Mutations in a nanobody directed at a DUF4279 protein

The target is a DUF4279 domain-containing protein from Betaproteobacteria.

Target sequence: MSYIYSVRILIKHPFLRVEEITENMGVEPNFSWNFNDEGKIETMWSLVTWTERERFFFREIGMVVNWLEERSTFIKEINARGGSLMLIVQLSGEENIGDELSSKTMIRVAELGASIGVEVFPNLQRHD

Starting nanobody, numbered sequentially along the chain: EVQLVESGGGLVQAGGSLRLSCVASGIKSKIVFMAWYRQPPGNERDWVATILDEDTDYADSVKGRFTVSRDNAKNTLYLQMNSLEPEDTATYYCWDKFRRIWGQGTLVTVSS

Predicted structure:
Amino acid sequence: MSYIYSVRILIKHPFLRVEEITENMGVEPNFSWNFNDEGKIETMWSLVTWTERERFFFREIGMVVNWLEERSTFIKEINARGGSLMLIVQLSGEENIGDELSSKTMIRVAELGASIGVEVFPNLQRHD
Amino acid sequence: EVQLVESGGGLVQAGGSLRLSCVASGIKSKIVFMAWYRQPPGNERDWVATILDEDTDYADSVKGRFTVSRDNAKNTLYLQMNSLEPEDTATYYCWDKFRRIWGQGTLVTVSS
């Protein structure tokens, strides 16, 4: 059976610009806009990672948290200035699937000032 | 357009070593979040190793024998494979996790 899931790193901010977020994160986003772009009231910066053939959809959260911790000063500043960072696990919802997020990892996410979300996309399918 | 091309596969005796390369072309930024997978003959693709910046993770079957690394100046991902076993015979693929792109694969055959 083939499984696919994604993890979305979502930053929202009332006034930091995409260019500044990108410089601090060290990687280009998949989707982004700046506040005041076409009526946008806040900046959005979104980066998605994809995992195939893995049922344990929290498996990579630990690595992502390690990566974010190297940027912890910046992430805490995002929160302090009214922004947010969310890690969103994106699932298809087509099968009975479950995973565990360890208490140790939950503490690390909270210490970053980040949150964890889950999105379910019925009919999320691999494009071949 | 971004493309990944693996190389370095071949025939090697059990106990031997091999180094695979995955060269990324058409990239305007660095390779950051990458993985190696392998597909044994007649089987599904299995995860081998993942690298995010300097952090690495490995499948239990290859821990201590395989090492993933990268050279950002060359946009190249490497897989150093030591103490090879016949069970390591597979087509090896690199995977860019942010860009959702597979390479074409390189065949590794480990003879007993």
């Amino acid at each position: 059976m083939s499984y696919i899931y994604s993890v979305r790193i979502l930053i929202k901010h009332p006034f930091l610009r995409v260019e500044e977020i990108t410089e601090n994160m060290g990687v280009e986003p998949n989707f982004s806009w700046n506040f005041n772009d076409e009526g946008k009231i806040e900046t959005m910066w979104s980066l998605v990672t994809w995992t195939e053939r893995e049922r344990f959809f929290f498996r990579e959260i630990g690595m992502v948290v390690n990566w974010l911790e190297e940027r912890s000063t910046f992430i805490k500043e995002i929160n302090a200035r009214g922004g947010s960072l969310m890690l969103i696990v994106q699932l298809s919802g087509e099968e009975n699937i479950g995973d565990e997020l360890s208490s140790k990892t939950m503490i690390r996410v909270a210490e970053l000032g980040a949150s964890i979300g889950v999105e379910v996309f019925p009919n999320l399918q691999r494009h071949d | 357009e971004v493309q990944l091309v693996e190389s370095g596969g071949g025939l090697v005796q059990a106990g031997g070593s091999l180094r695979l390369s995955c060269v990324a072309s058409g990239i305007k930024s660095k390779i950051v979040f990458m993985a190696w997978y392998r597909q044994p003959p007649g089987n599904e693709r299995d995860w081998v190793a993942t690298i995010l910046d300097e952090d690495t993770d490995y499948a239990d079957s290859v821990k201590g024998r395989f090492t993933v690394s990268r050279d950002n100046a060359k946009n190249t991902l490497y897989l150093q494979m030591n103490s090879l076993e016949p069970e390591d015979t597979a087509t090896y693929y690199c995977w860019d996790k942010f860009r959702r792109i597979w390479g074409q694969g390189t065949l590794v055959t480990v003879s007993s």

All structures and outcomes described here come from computation, and no affinity has been measured.

The first step is p.Trp95Arg, in CDR3, where the tryptophan packs against the target's Trp50 and hydrogen-bonds to its backbone. The mutation renders the binder more potent in the prediction and is carried forward. Arginine keeps the packing but loses the hydrogen bond. Its positive charge may suit the nearby target Glu52, although no steady salt bridge appears in this model.

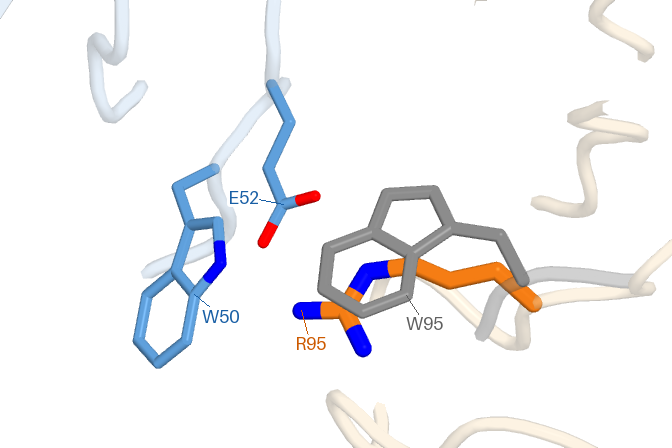
p.Trp95Arg beside target Trp50 and Glu52, with the old side chain gray, the new one orange and target residues blue. These views use one predicted model apiece and draw its polar contacts as dashes; the description keeps to bonds found in a majority of the models.

The next step combines p.Asp55Thr and p.Asp57Glu in CDR2 with p.Lys97Tyr in CDR3. Asp55 touches the target's Met63 and Asn66, Asp57 pairs with its Arg59, and Lys97 bonds to its Trp50 backbone, Thr51 and Glu60. The variant's predicted affinity is roughly maintained, and it is not adopted. In a shifted pose, Thr55 keeps the Asn66 hydrogen bond, Glu57 pairs with target Arg53, and Tyr97 only packs on Thr51. New contacts may offset those lost.

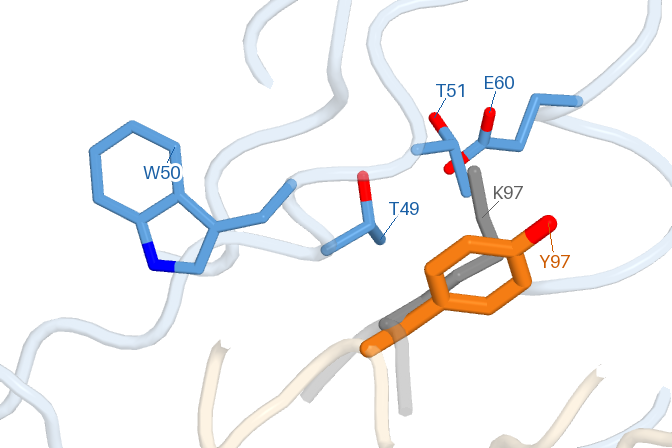
p.Lys97Tyr with target Thr49, Trp50, Thr51 and Glu60.

The mutation p.Ile51Leu alters a CDR2 residue that just grazes the target's Met63. It probably impairs binding and is discarded. Leucine makes the same marginal contact, so the interface does not explain the loss.

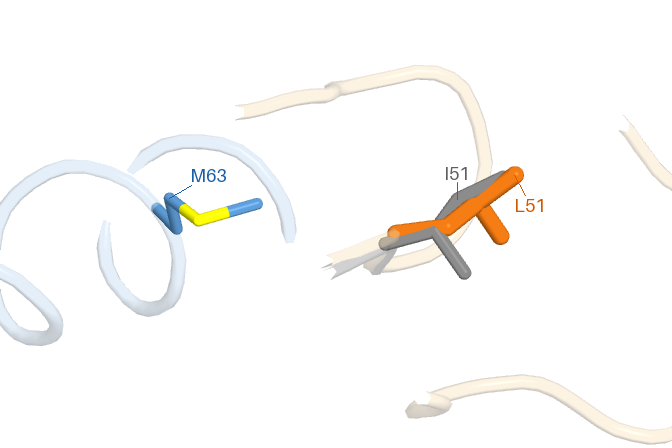
p.Ile51Leu near target Met63.

Next come p.Leu52Phe, p.Arg95Ser and p.Phe98Gly together. Leu52, in CDR2, rests on the target's helical Met63, Val64 and Trp67, Arg95 on its Trp50, and Phe98, in CDR3, on its Val27, Leu47, Thr49 and Trp67. The computed outcome for target engagement is essentially no change, and the best design so far stands. Phe52 extends to target Thr49 and Glu60, Ser95 loses steady contact, and Gly98 makes a backbone hydrogen bond to target Asn30. The binder's Phe33 takes over packing on Val27 and Leu47, perhaps compensating for the missing ring.

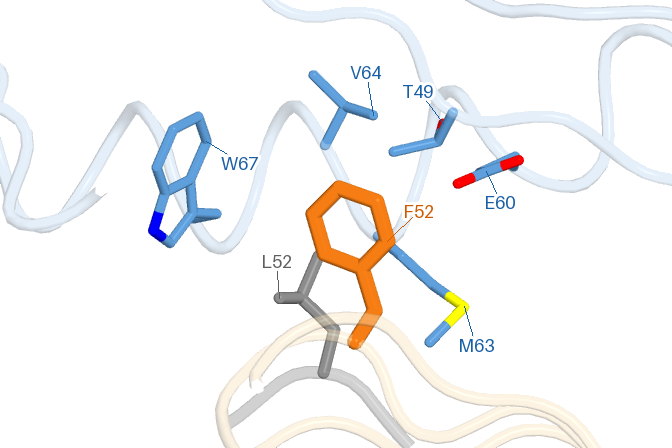
p.Leu52Phe with target Thr49, Glu60, Met63, Val64 and Trp67.

Another step joins p.Val32Ile in CDR1 with p.Asp57Pro and p.Tyr58Phe in CDR2. Val32 brushes the target's Val27 and Trp67, while Asp57 and Tyr58 hold its Arg59 through a salt bridge and a backbone hydrogen bond. Given these mutations, the model expects greatly diminished binding, and none is kept. The pose shifts, with Ile32 skimming target Met63, Pro57 lying on target Phe56 and Phe58 out of steady contact. Releasing Arg59 is a plausible cause, though no single mutation can be blamed.

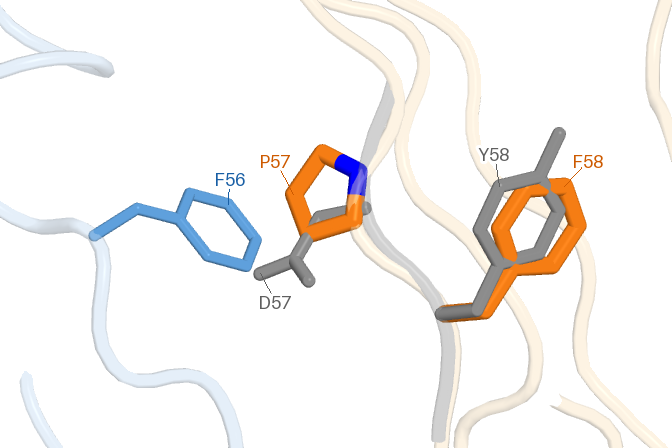
p.Asp57Pro and p.Tyr58Phe near target Phe56, with the old binder overlaid on the new pose.

In p.Asp53Gln, the residue replaced is a CDR2 aspartate close to the like-charged Glu70 of the target. The mutation leaves the modelled binder neither more nor less potent and is set aside. Glutamine removes the repulsion and hydrogen-bonds to target Trp67, Glu70 and Arg71, yet these bonds bring no evident benefit, perhaps because they merely replace bonds to water.

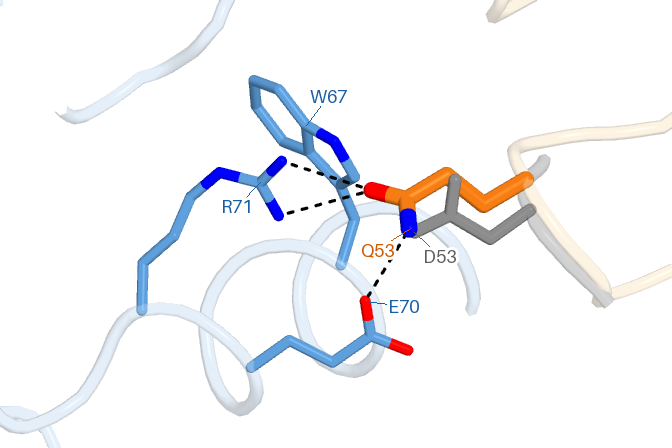
p.Asp53Gln with target Trp67, Glu70 and Arg71.

The mutation p.Leu52Thr replaces the leucine lying on the target's Met63, Val64 and Trp67. The variant's predicted affinity decreases sharply, so leucine stays. Threonine scarcely reaches Met63 and Trp67, and although the binder's Phe33 picks up contacts on this helix, the patch seems to need a larger nonpolar side chain at position 52.

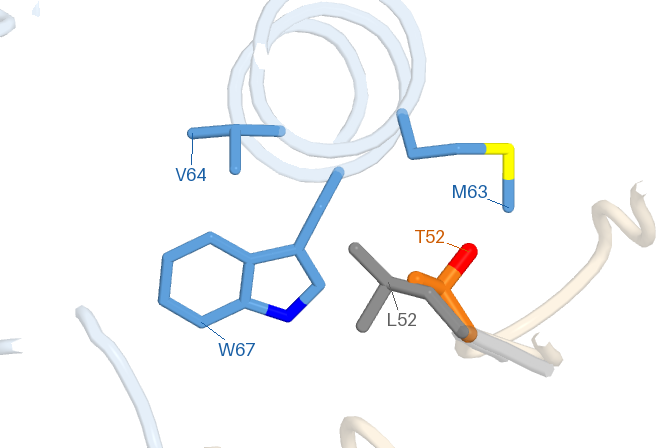
p.Leu52Thr with target Met63, Val64 and Trp67.

The following step combines p.Asp57Glu, p.Lys97Asn and p.Phe98Tyr. It alters the salt bridge to the target's Arg59, the bonds to its Trp50, Thr51 and Glu60, and the ring packed around its Leu47. The combination probably impairs binding severely and is dropped. The model cannot place this binder with confidence, so neither new contacts nor a cause can be assigned.

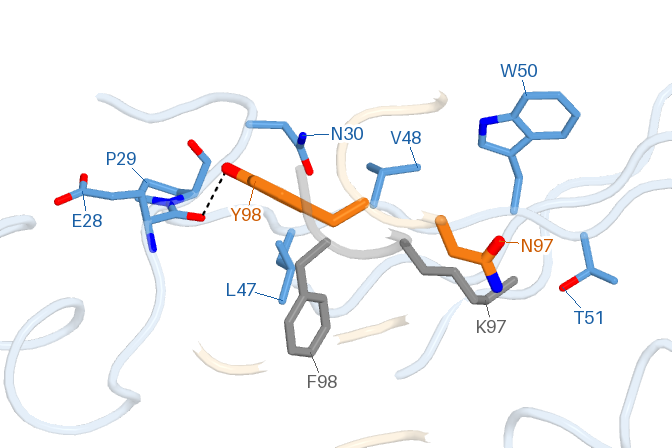
p.Phe98Tyr and p.Lys97Asn with target residues including Asn30, Leu47, Trp50 and Thr51.

With p.Arg100Asn, the change falls on a CDR3 arginine that lies against the target's Thr49 and Trp50. The predicted outcome for engagement is no appreciable change, and arginine is retained. Asparagine still packs on Trp50, which suggests that neither length nor charge is essential here.

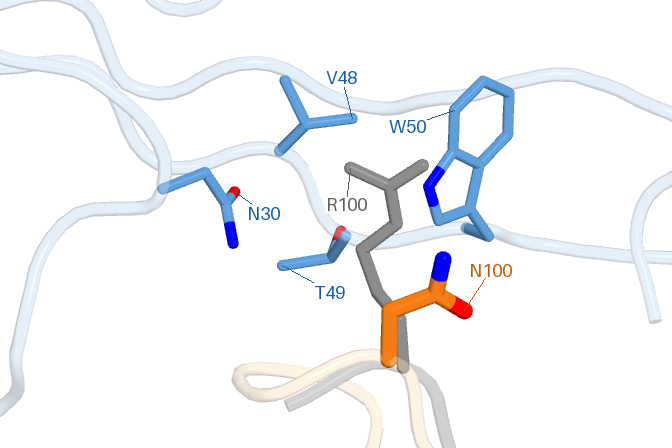
p.Arg100Asn with target Asn30, Val48, Thr49 and Trp50.

The mutation p.Phe98Ile exchanges the ring that covers the target's Val27, Leu47, Thr49 and Trp67. Given this mutation, the model expects improved binding, and the variant becomes the best design so far. Isoleucine packs only on Leu47 and makes a backbone hydrogen bond to target Asn30. The binder's Phe33 and Asp53 now reach Trp67, and Asp53 pairs with target Arg71. A smaller nonpolar side chain may let the neighboring loops settle closer.

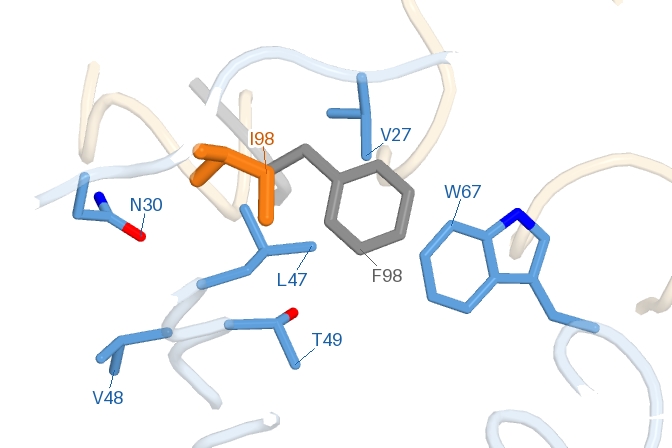
p.Phe98Ile with target residues including Val27, Asn30, Leu47 and Trp67.

Next, p.Phe33Tyr accompanies p.Asp57Asn and p.Tyr58Asn. Phe33, in CDR1, sits against the target's Leu47, Thr49 and Trp67, while Asp57 and Tyr58 hold its Arg59. The mutations render the binder far less potent in the prediction and are rejected. Tyr33 hydrogen-bonds to target Glu60 but leaves Leu47 and Trp67, and neither asparagine holds Arg59. Lost nonpolar packing and the lost salt bridge could both contribute.

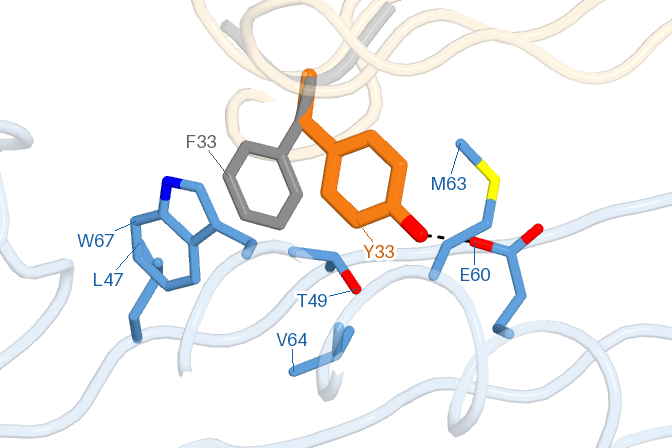
p.Phe33Tyr with target residues including Leu47, Thr49, Glu60 and Trp67.

The mutation p.Ile51Pro returns to a position that now has no steady contact with the target. The variant's computed affinity decreases, and isoleucine remains. The binder takes a different pose, with proline only skirting target Met63. Since leucine also fares poorly, Ile51 may support the shape of CDR2 from within.

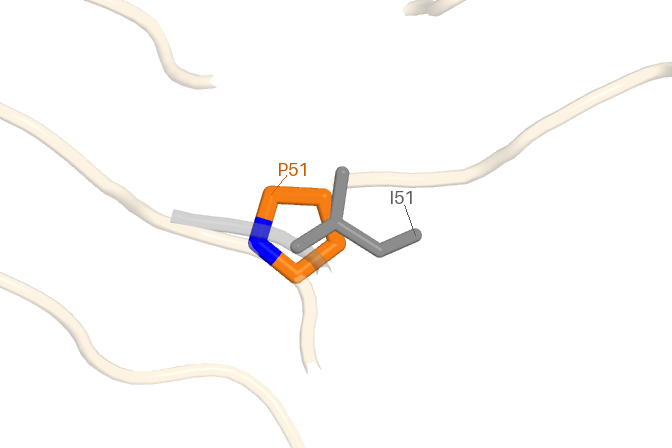
p.Ile51Pro, with the old binder overlaid on the new pose and no target residue close enough to draw.

In p.Lys97Val, the residue removed hydrogen-bonds to the target's Trp50 backbone and Thr51 and forms a salt bridge with its Glu60. The mutation probably impairs binding greatly and is not kept. Valine merely packs on Trp50, and the binder's framework Tyr37 and Trp102 lose their packing on target Glu52. Lysine therefore appears to anchor CDR3 along this strand. Tyrosine was tolerated earlier, but only alongside other mutations and in a shifted pose.

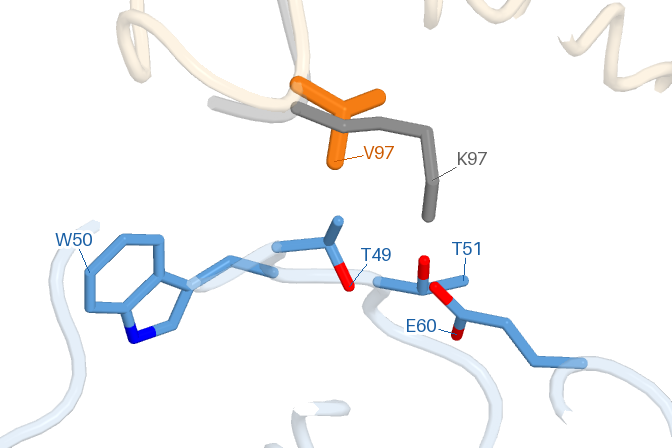
p.Lys97Val with target Thr49, Trp50, Thr51 and Glu60.

A further step combines two reversions, p.Arg95Trp and p.Ile98Phe, with p.Arg100Gly. In the best design so far, Arg95 pairs with the target's Glu52, Ile98 contacts its Asn30 and Leu47, and Arg100 lies on its Trp50. The predicted outcome for engagement is a large loss, and the variant is discarded. Trp95 and Phe98 resume their earlier contacts, while Gly100 hardly meets Trp50. Undoing two favorable mutations probably accounts for much of this, with the share of glycine unresolved.

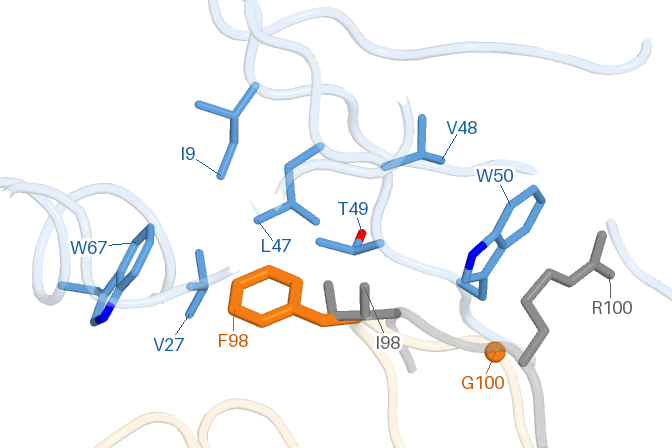
p.Ile98Phe and p.Arg100Gly with target residues including Val27, Leu47, Trp50 and Trp67.

The reversion p.Arg95Trp is then paired with p.Lys30Gly and p.Arg100Ala. Lys30, in CDR1, has no steady target contact, while the arginines engage the target's Glu52 and Trp50. Given these mutations, the model expects largely unaltered binding, and the best design so far stands. Gly30 stays out of contact, Trp95 bonds to the Trp50 backbone and packs on Trp50 and Glu52, and Ala100 still touches Trp50. The salt bridge from position 95 thus seems dispensable in this combination, which retains Ile98.

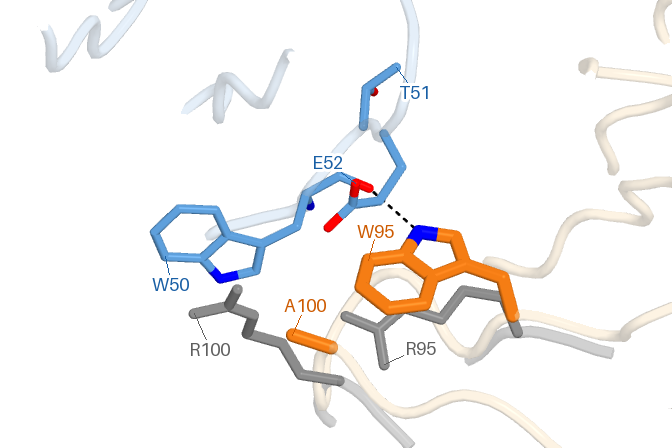
p.Arg95Trp and p.Arg100Ala with target Trp50, Thr51 and Glu52.

The mutation p.Asp53Leu replaces an aspartate that rests on the target's Trp67 and pairs with its Arg71, close to its Glu70. It leaves predicted potency about the same and is not adopted. Leucine keeps the Trp67 packing, while both the attraction and the repulsion disappear and may cancel.

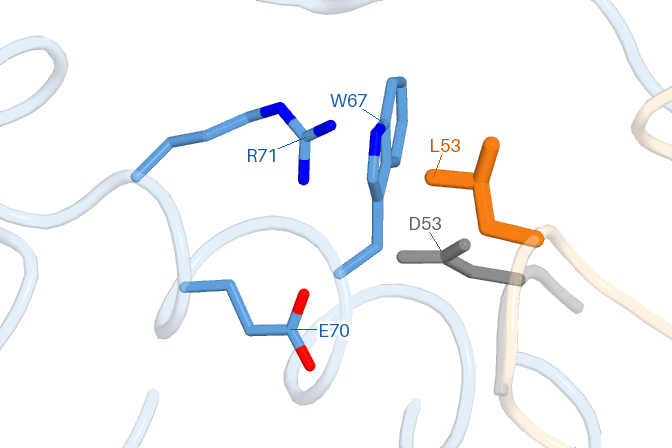
p.Asp53Leu with target Trp67, Glu70 and Arg71.

Another step brings together p.Val32Leu, p.Asp55Ile and p.Arg95Lys. Val32 grazes the target's Gly26, Asp55 packs on its Met63 and hydrogen-bonds to its Asn66, and Arg95 pairs with its Glu52. The variant's predicted affinity increases, and all three mutations are carried forward. Leu32 packs on target Val27, Ile55 spreads over Met63, Asn66 and target Trp67, and Lys95 keeps the salt bridge while bonding to the target's Trp50 backbone. Ile98 loses its bond to target Asn30. Wider nonpolar coverage and the added backbone bond may both help, but their effects cannot be separated.

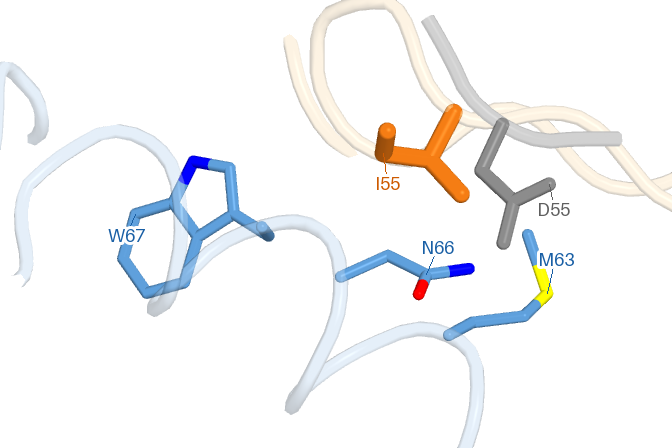
p.Asp55Ile with target Met63, Asn66 and Trp67.

The mutation p.Leu52Tyr alters the leucine now packed against the target's Glu60, Met63 and Val64. It probably impairs binding and is rejected. Tyrosine hydrogen-bonds to target Thr49 and Glu60, but the binder's Asp53 loses its hold on target Trp67. Because phenylalanine was tolerated in an earlier combination, the difficulty may lie in accommodating the hydroxyl group.

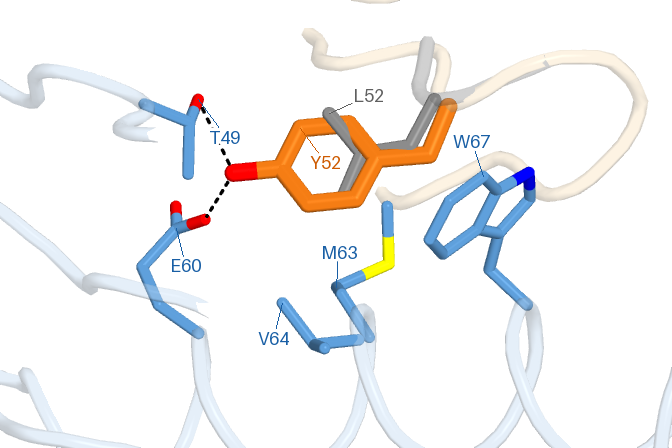
p.Leu52Tyr with target Thr49, Glu60, Met63, Val64 and Trp67.

The best design overall carries p.Val32Leu, p.Asp55Ile, p.Trp95Lys and p.Phe98Ile. Its interface is modelled with confidence, and it is predicted to bind far better than the starting nanobody.

Final sequence: EVQLVESGGGLVQAGGSLRLSCVASGIKSKILFMAWYRQPPGNERDWVATILDEITDYADSVKGRFTVSRDNAKNTLYLQMNSLEPEDTATYYCKDKIRRIWGQGTLVTVSS

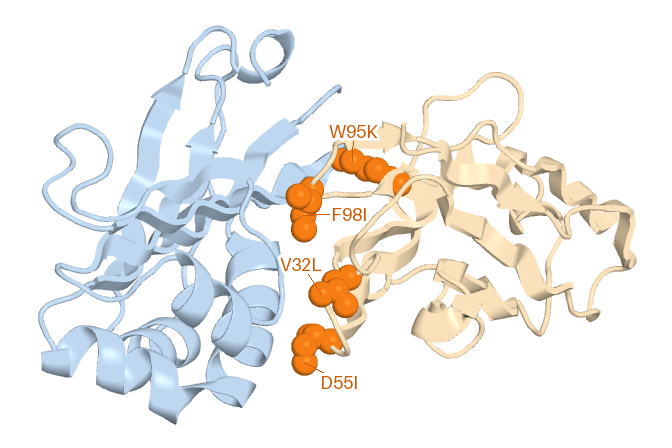
The final complex, with the target pale blue, the binder pale orange and side chains that differ from the start as orange spheres.

The predictions favor a binder that combines polar anchoring with nonpolar cover. Along the target strand from Trp50 to Glu52, they favor lysine at binder position 97, which also reaches target Glu60, and lysine or arginine at 95. Over the target's Met63, Val64 and Trp67, and the adjacent Val27 and Leu47, they favor Leu52, Phe33 and the compact Ile98, with Leu32 and Ile55 supported only as part of a combination. Binder Asp57 and framework Glu44 supply acidic partners for the target's Arg59 and Arg53, although neither is tested alone. Binder positions 53 and 100 tolerate varied side chains. The predictions argue against threonine or tyrosine at 52, valine at 97, replacing Ile51, and combinations that alter both Asp57 and Tyr58.